The target is a bacterial iron-only hydrogenase system regulator, possibly a single domain of the full protein.

Target sequence: MAQRCVIGILITNRVENAAQIQSVFTECGCYIRTRLGLHEVTENICSPTGLIILEIFGDQNTCDEVEGKLKQIKGLQVQKMVFEV

The site spans helical residues (T26, E27, G29, C30, Y31, T62, E65), strand residues (Q3, R4, R33) and loops that include F57, G58, D59 and both chain ends, M1 and V85. The binder is a 119-residue nanobody, numbered sequentially rather than by an antibody scheme.

Starting nanobody: QVQLVESGGGLVQAGGSLRLSCGASGTSESIPVMGWYRQASGKQRELVASIRDDGITNYADSVKGRFTISRDNAKNTVYLQMNSLKPEDTAVYYCKAIAERDYVYYGYWGQGTQVTVSS

Folding the sequences together gives this model.
């Protein structure tokens, strides 16, 4: 199915999840067209909470694969937005 | 509309090498990503390696240092050089291409080619 896919990831504790999240990004790196990281700016910049937005190079199968890997990581909220044009 | 044709599979002794090829035909669409997946009997299909048209590559940990992905953008052809093959590499290898048209992506799969590594 032809589509455009955006995945949103809300992270409630970046310190605990960092290695698992990075592993998914490394494994799926060719399929990630755009990665935008948002977090609250503080003096320490060590906020445990963050929002990541991914734009995916891929069809439904690819988007489902990336989403599925992310959903296996405890403590993430993962949502996707799919446009069929 | 894109057709993917794999070649280069076969039977090889452990420690040997094979080179897989996959050509995309039937379109003038942009193909930003090409790659290889494999599926061993009784297992889920897994990503082996992928390559973008700008040269960025990714590899599964199980094949790093042994397999090399490359592509010829002019021919829309992707290659997988598989060295130091192990019996665990035995699988059907599938080519995948992600094409882009009008800001949407289309996924295409090849028919698969069998790779068998004997001990």
């Amino acid at each position: 199915m032809a589509q455009r896919c955006v995945i949103g990831i809300l992270i409630t504790n970046r310190v605990e999840n960092a290695a698992q999240i990075q592993s998914v990004f490394t494994e799926c790196g060719c399929y990630i067209r755009t990665r935008l990281g948002l977090h609250e700016v503080t003096e320490n910049i060590c906020s445990p909470t963050g929002l990541i937005i991914l734009e995916i190079f891929g069809d439904q199968n690819t988007c489902d694969e990336v989403e599925g890997k992310l959903k296996q990581i405890k403590g993430l909220q993962v949502q996707k937005m799919v446009f069929e044009v | 509309q894109v057709q993917l044709v794999e070649s280069g599979g076969g039977l090889v002794q452990a420690g040997g090498s094979l080179r897989l090829s996959c050509g995309a035909s039937g379109t003038s669409e942009s193909i930003p990503v090409m790659g290889w997946y494999r599926q061993a009997s009784g297992k889920q299909r897994e990503l082996v390696a992928s390559i973008r048209d700008d040269g960025i590559t990714n590899y599964a940990d199980s094949v790093k240092g042994r397999f090399t992905i490359s592509r010829d953008n002019a021919k829309n052809t992707v290659y997988l050089q598989m060295n130091s093959l192990k019996p665990e590499d035995t699988a059907v290898y599938y080519c995948k291409a992600i094409a882009e048209r009008d800001y949407v992506y289309y996924g295409y799969w090849g028919q698969g080619t069998q790779v068998t590594v004997s001990s």

Initially, its CDR1 and CDR2 loops lie around target C30, Y31 and F57, while CDR3 runs alongside target Q3 and R4. Each design is made from and compared with the best so far, called the reference. All structures and binding effects are computed estimates that experiments would have to confirm.

## Design 1: T57Y and G107L

Binder T57 in CDR2 grazes target C30, and G107 in CDR3 grazes target D59. Replacing them with tyrosine and leucine is predicted to impair binding, and both edits are dropped. No reliable pose emerges. Either larger side chain could crowd the interface, but their effects cannot be separated.

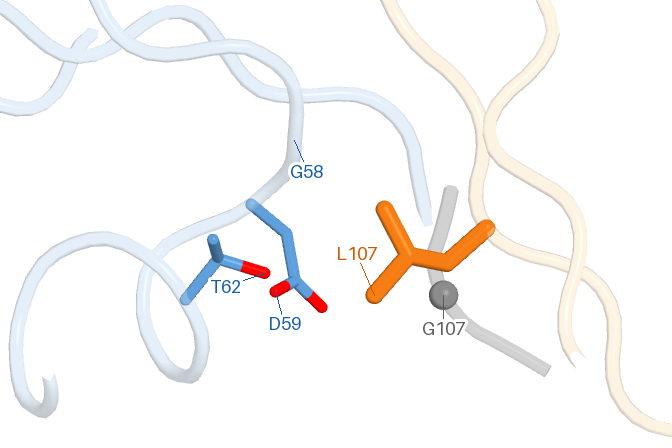
G107L near target G58, D59 and T62, with the old side chain in gray, the new one in orange and target residues in blue. Only one of the repeated predictions is pictured each time, with dashes for its possible hydrogen bonds; the text counts only contacts that most of the models share.

## Design 2: R101E, Y103G, V104G and Y105W

In CDR3, R101 has no steady partner, Y103 bonds through its backbone to target R4, and V104 rests against target A2, Q3 and V85. Y105 pairs backbones with target Q3, hydrogen-bonds to R33 and lies against F57 and G58. The combined edits are computed to be favorable, and this design becomes the reference.

Both backbone links survive, W105 covers target R33, F57 and G58, and binder E101 and G104 touch only lightly. Binder I98 gains contact with target F57, although E100 loses its salt bridge to target R33 and Y37 its bond to target E65. The glycines may help the loop settle, but no edit can be credited individually.

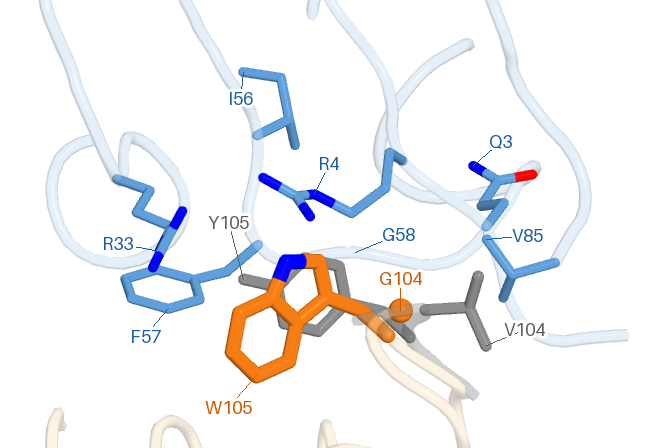
Y105W and V104G beside target Q3, R4, R33, F57, G58 and V85.

## Design 3: Y106D

Binder Y106 lies against target M1 and A2. Aspartate here is predicted to improve binding and is carried forward. It keeps both contacts and adds a hydrogen bond to the M1 backbone, suggesting that the chain terminus suits a short polar acceptor better than a ring.

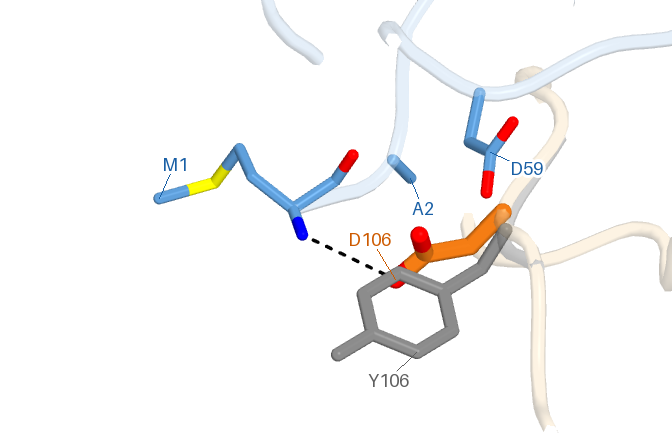
Y106D with target M1, A2 and D59.

## Design 4: S28I and D102R

S28 in CDR1 has no lasting contact, while D102 in CDR3 just reaches target V85. The edited design outperforms the reference in silico and replaces it. I28 remains unengaged, but R102 hydrogen-bonds to the V85 backbone. A positive side chain plausibly suits this carboxyl end of the chain, although S28I may also contribute.

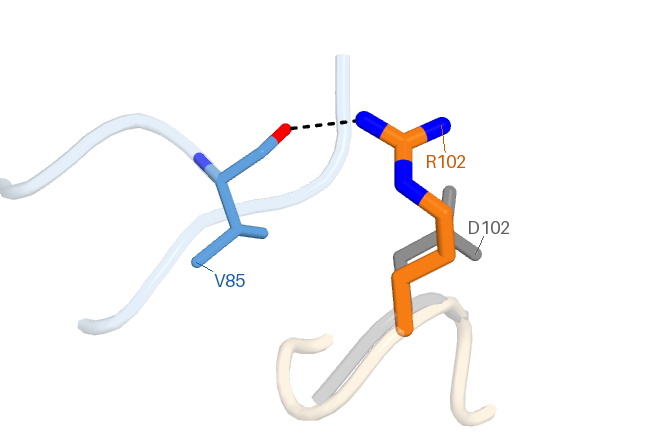
D102R beside target V85.

## Design 5: W105S

Binder W105 pairs backbones with target Q3 and covers R33, F57 and G58. Serine is predicted to be harmful, so tryptophan stays. S105 preserves the pairing and bonds to the target G58 backbone, and binder E100 regains its salt bridge to target R33. These polar gains apparently cannot replace the packing of a large ring.

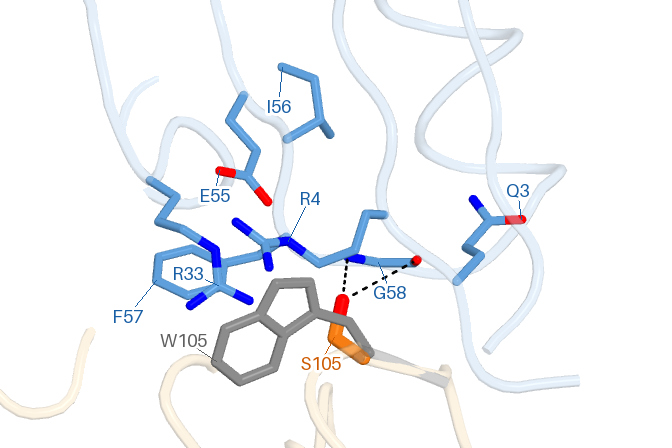
W105S among target Q3, R33, F57 and G58.

## Design 6: R102I

This edit replaces the binder arginine that bonds to the backbone of target V85. The result underperforms by a wide margin in silico and is discarded. Isoleucine only brushes V85 and its side chain cannot donate a hydrogen bond, which supports a role for arginine's reach and polarity.

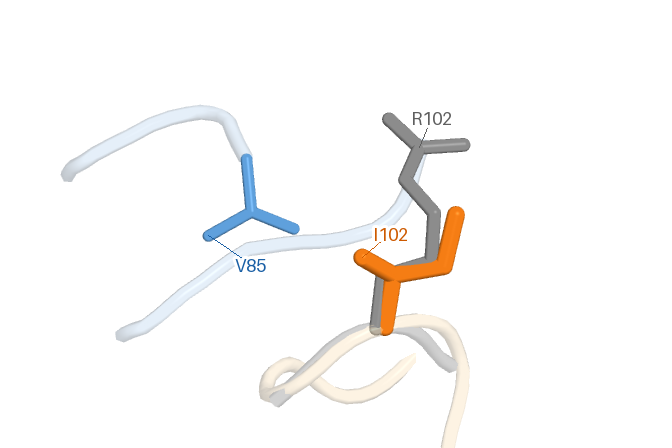
R102I next to target V85.

## Design 7: P32D, R102K, G104A and G107P

Binder P32 rests on target F57, and R102 bonds to target V85. G104 lightly touches target A2, Q3, R4 and V85, and G107 sits near target D59. Together the edits are computed to be strongly unfavorable, and none is kept. Without a dependable pose the cause is unclear, though a charge beside F57 or a stiffer CDR3 could be responsible.

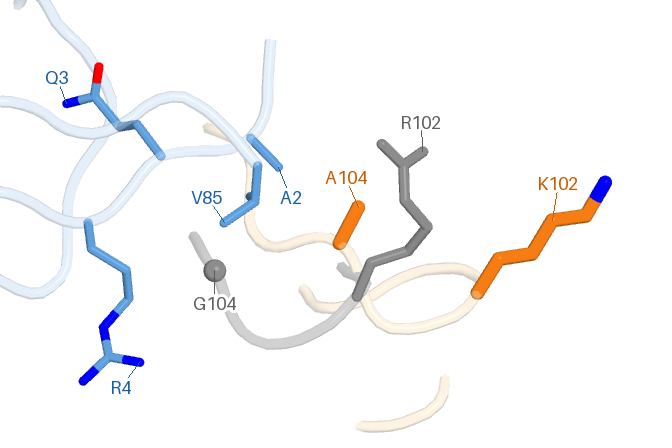
G104A and R102K, laid onto the reference pose, near target A2, Q3, R4 and V85.

## Design 8: P32W and N58L

Binder P32 contacts target F57, while N58 in CDR2 now lies against target E27 and bonds to its backbone. The pair of edits is predicted to impair binding greatly and is rejected.

W32 bonds to the target C30 backbone and touches R33 and F57, while L58 keeps the E27 contact without the bond. Binder V33 and I98 lose target F57, and R52 loses a bond to the target I32 backbone. The tryptophan may displace its neighbors, but leucine could share the blame.

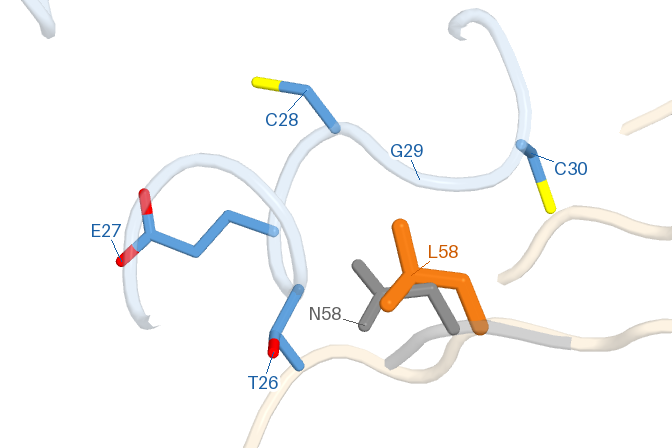
N58L beside target T26, E27, G29 and C30.

## Design 9: I98Y

I98 in CDR3 sits against target Y31, F57 and G58. Tyrosine is predicted to be very harmful, and isoleucine is retained. Y98 still touches Y31 and G58 but loses F57, and it hydrogen-bonds to target T62 while binder K96 loses its own bond there. The ring seems to trade useful nonpolar packing for a partner that was already satisfied.

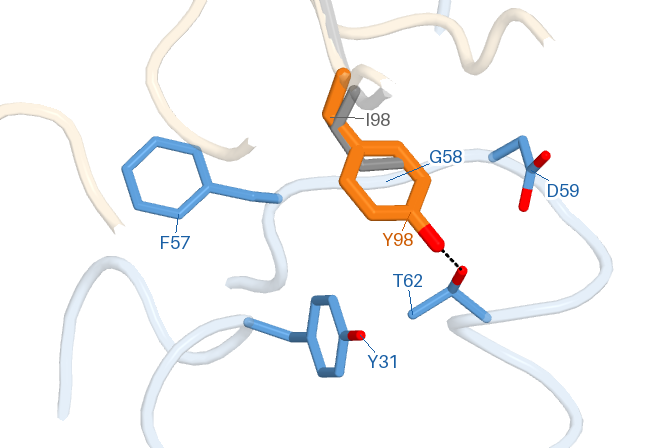
I98Y among target Y31, F57, G58 and T62.

## Design 10: T57S

Binder T57 makes only glancing contact with target C30. Serine is predicted to be harmless but brings no clear gain, so the reference stands. The light contact persists, suggesting that the threonine methyl group contributes little.

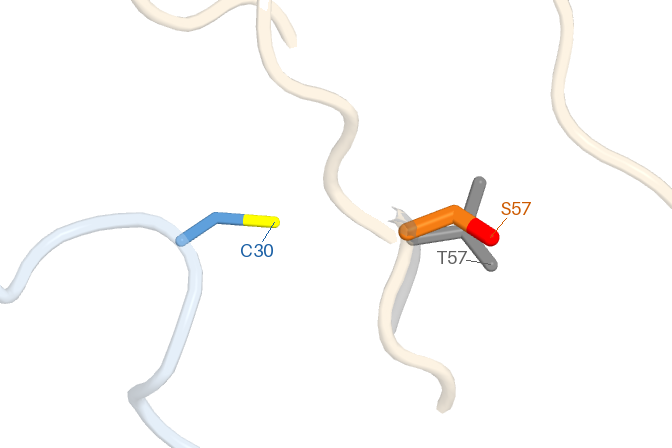
T57S near target C30.

## Design 11: R52Y

R52 in CDR2 lies against target C30 and bonds to the backbone of I32. With tyrosine, the design falls far below the reference in silico and is set aside. Y52 bonds to the backbones of target G29, C30 and I32 and touches C30 and F57, while binder V33 loses target Y31. These contacts do not readily explain so large a decline, though the missing positive charge may matter.

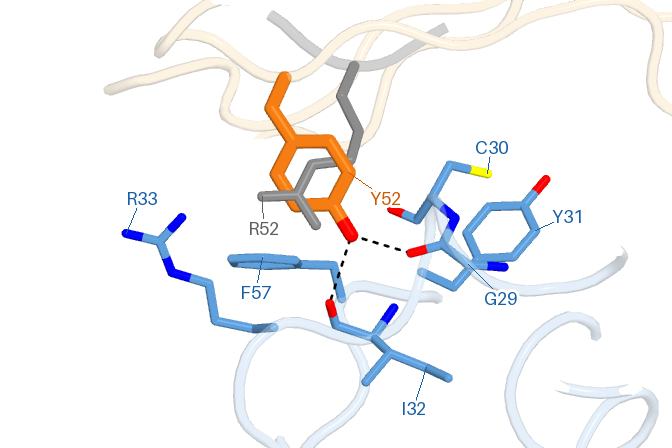
R52Y with target G29, C30, Y31, I32 and F57.

## Design 12: I56N and W105Y

Binder I56 skims target C30, and W105 pairs with target Q3 while covering R33, F57 and G58. The edits leave predicted binding about the same and are not adopted. N56 remains peripheral. Y105 keeps the tryptophan's contacts, touches target R4 and bonds to R33, while binder N58 shifts its bond from target E27 to T26. Either aromatic ring appears to serve at 105, unless the two edits offset each other.

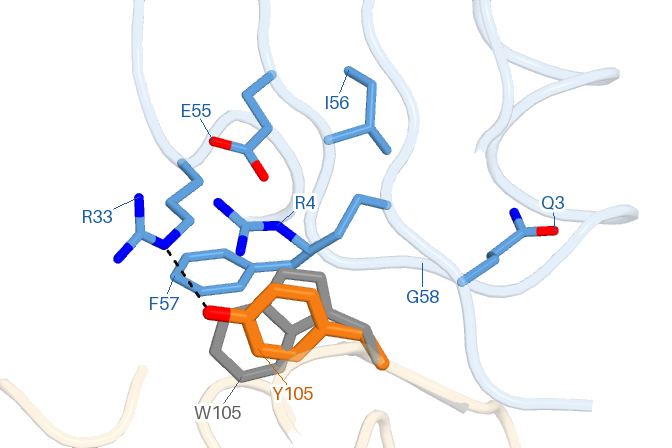
W105Y among target Q3, R4, R33, F57 and G58.

## Design 13: N58G

Binder N58 touches target E27 and bonds to its backbone. Removing its side chain is predicted to be helpful, and this design becomes the reference. The glycine only skims target T26, E27 and C30, but in the binder framework Y37 regains its bond to target E65 and L47 meets target Y31. The freed space may let the framework seat more closely.

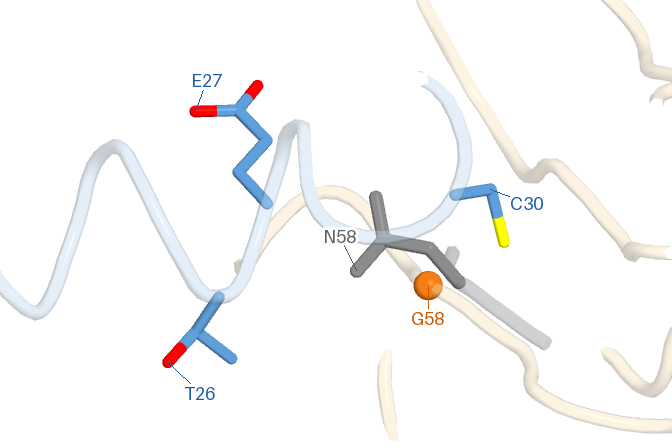
N58G beside target T26, E27 and C30.

## Design 14: S50V, G104S, D106H and G107N

Binder S50 contacts target C30, G104 skims target A2 to R4 and V85, and G107 grazes target D59. D106 bonds to target M1 but lies near the like charge of D59. This combination is computed to be highly unfavorable and is dropped. No trustworthy pose is obtained, so any benefit from easing that repulsion is hidden, perhaps by crowding at the three small positions.

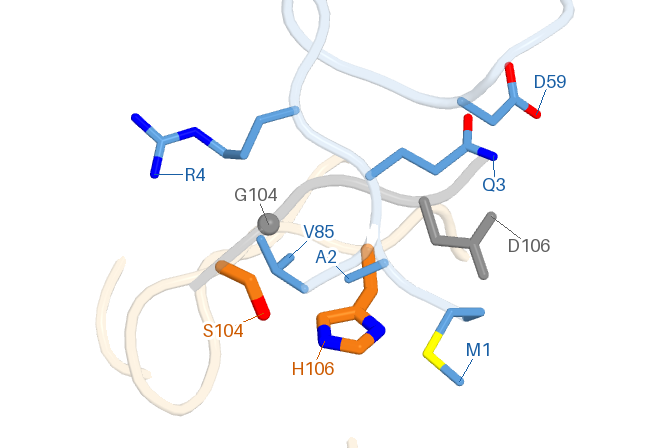
D106H and G104S near target M1, A2, Q3, R4, D59 and V85.

## Design 15: S50N, I51V, R52K and G107Q

Binder S50 and R52 contact target C30, with R52 also bonding to target I32. Binder I51 and G107 lightly touch target C30 and D59, respectively. Predicted binding is severely impaired, and the reference is unchanged. The complex cannot be placed with confidence. Lysine preserves the charge at 52, but the accompanying edits obscure whether it could replace arginine.

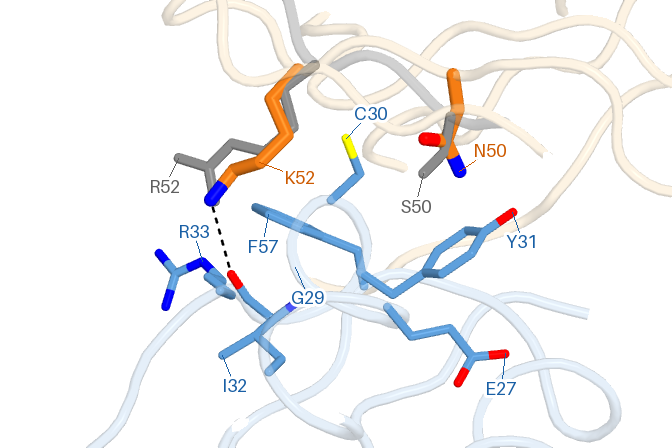
R52K and S50N around target G29, C30, Y31 and I32.

## Design 16: V33F, I51V, G104Q and D106Y

Binder V33 nestles against target C30, Y31 and F57, and I51 grazes C30. G104 skims the target's chain ends, where D106 bonds to M1. The design greatly underperforms in silico and is not kept. Its pose is unresolved. Phenylalanine may overfill the valine's space, and D106Y also reverses an edit computed to be favorable.

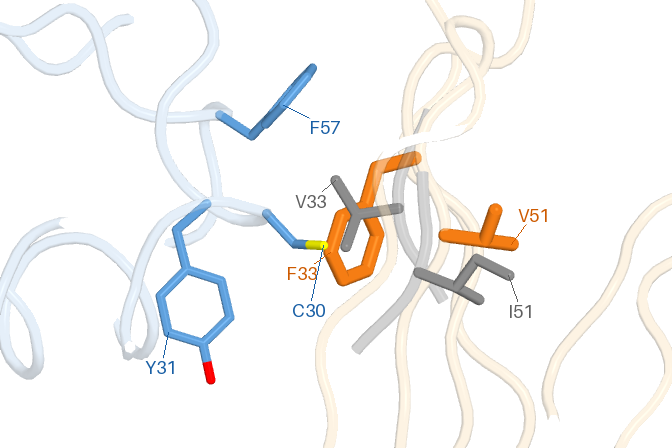
V33F and I51V near target C30, Y31 and F57.

## Design 17: P32W and V33E

These CDR1 neighbors both touch target F57, and V33 also meets target C30 and Y31. Changing both is predicted to be very harmful, so they stay as they were. No credible pose results. Added bulk and a charge on a largely nonpolar patch are both plausible causes.

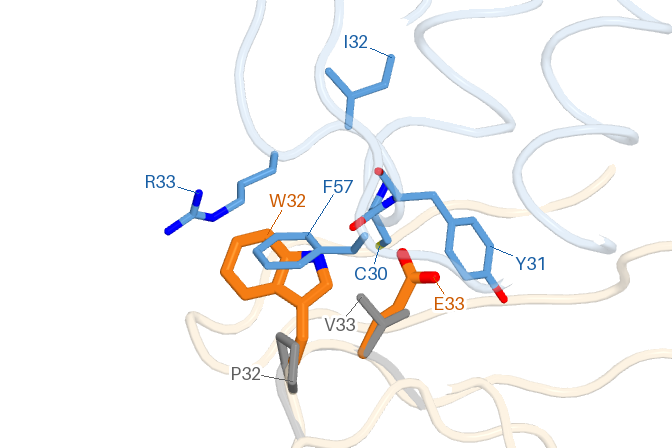
V33E and P32W, laid onto the reference pose, beside target C30, Y31 and F57.

## Design 18: R52V

Binder R52 touches target C30 and bonds to the I32 backbone. Valine is computed to be markedly unfavorable and is rejected. It keeps the C30 contact without the bond, and binder Y37 loses its packing against target E65. Since tyrosine also fares poorly despite forming that bond, arginine's charge or long, flexible shape is probably what matters.

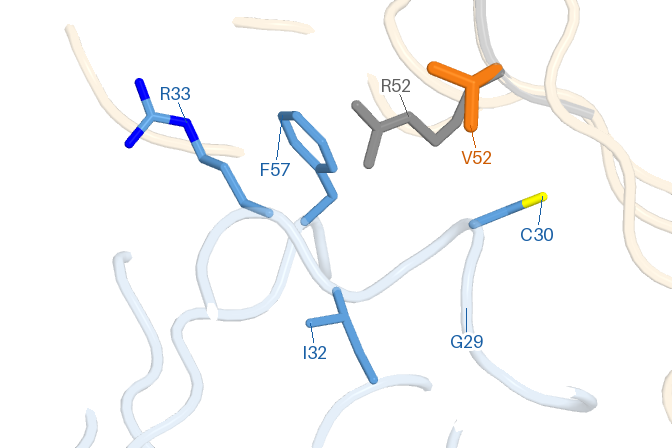
R52V near target C30, I32 and F57.

## Design 19: T57N and G104M

Binder T57 grazes target C30, and G104 lightly touches target A2, Q3, R4 and V85. The edits are predicted to impair binding and are not retained. N57 stays marginal, whereas M104 presses against the residues that glycine only skimmed. Added contact does not explain the decline, which might reflect lost backbone freedom or an effect of T57N.

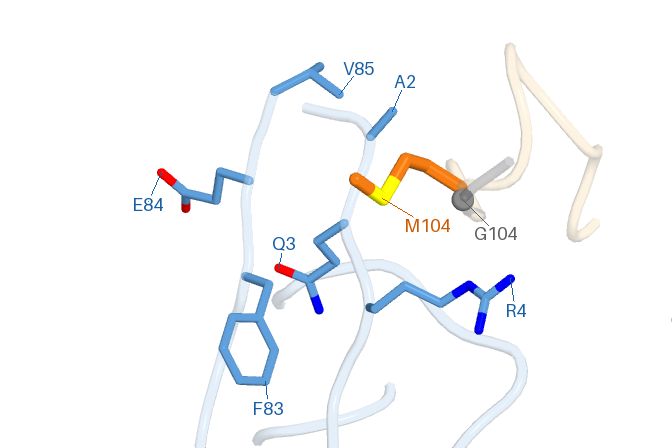
G104M among target A2, Q3, R4 and V85.

## What the predictions favor

The best overall is design 13, which carries S28I, N58G, R101E, D102R, Y103G, V104G, Y105W and Y106D. It is predicted to bind far better than the starting nanobody, with a moderately confident interface.

Final nanobody: QVQLVESGGGLVQAGGSLRLSCGASGTIESIPVMGWYRQASGKQRELVASIRDDGITGYADSVKGRFTISRDNAKNTVYLQMNSLKPEDTAVYYCKAIAEERGGWDGYWGQGTQVTVSS

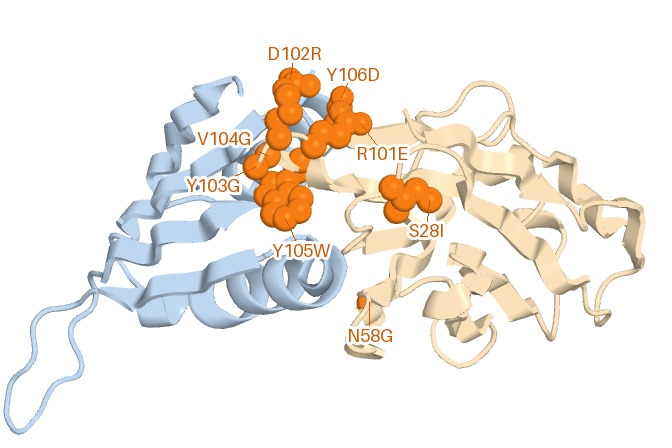
The final complex, with the target in pale blue, the binder in pale orange and side chains that differ from the start as orange spheres.

Against target C30, Y31 and F57, the predictions favor compact nonpolar residues at binder positions 32, 33 and 98, supported by arginine at 52. Glycine is preferred at binder 58, apparently helping Y37 and L47 to engage target E65 and Y31. Binder K96 supplies a salt bridge to target D59 and a hydrogen bond to T62, though it is never varied.

Along CDR3, the models favor backbone bonds to target Q3 and R4 and an aromatic ring at 105 over target R33, F57 and G58. Arginine at 102 and aspartate at 106 suit the target's chain ends, which may differ in a longer protein.

The predictions argue against tyrosine at binder 52 or 98, valine at 52, isoleucine at 102 and serine at 105. Bulk or charge at 32 and 33, and replacing the glycines at 104 and 107, also look risky, although that evidence comes only from combined edits. On this surface, an extra hydrogen bond seems a poor exchange for existing packing around target Y31 and F57.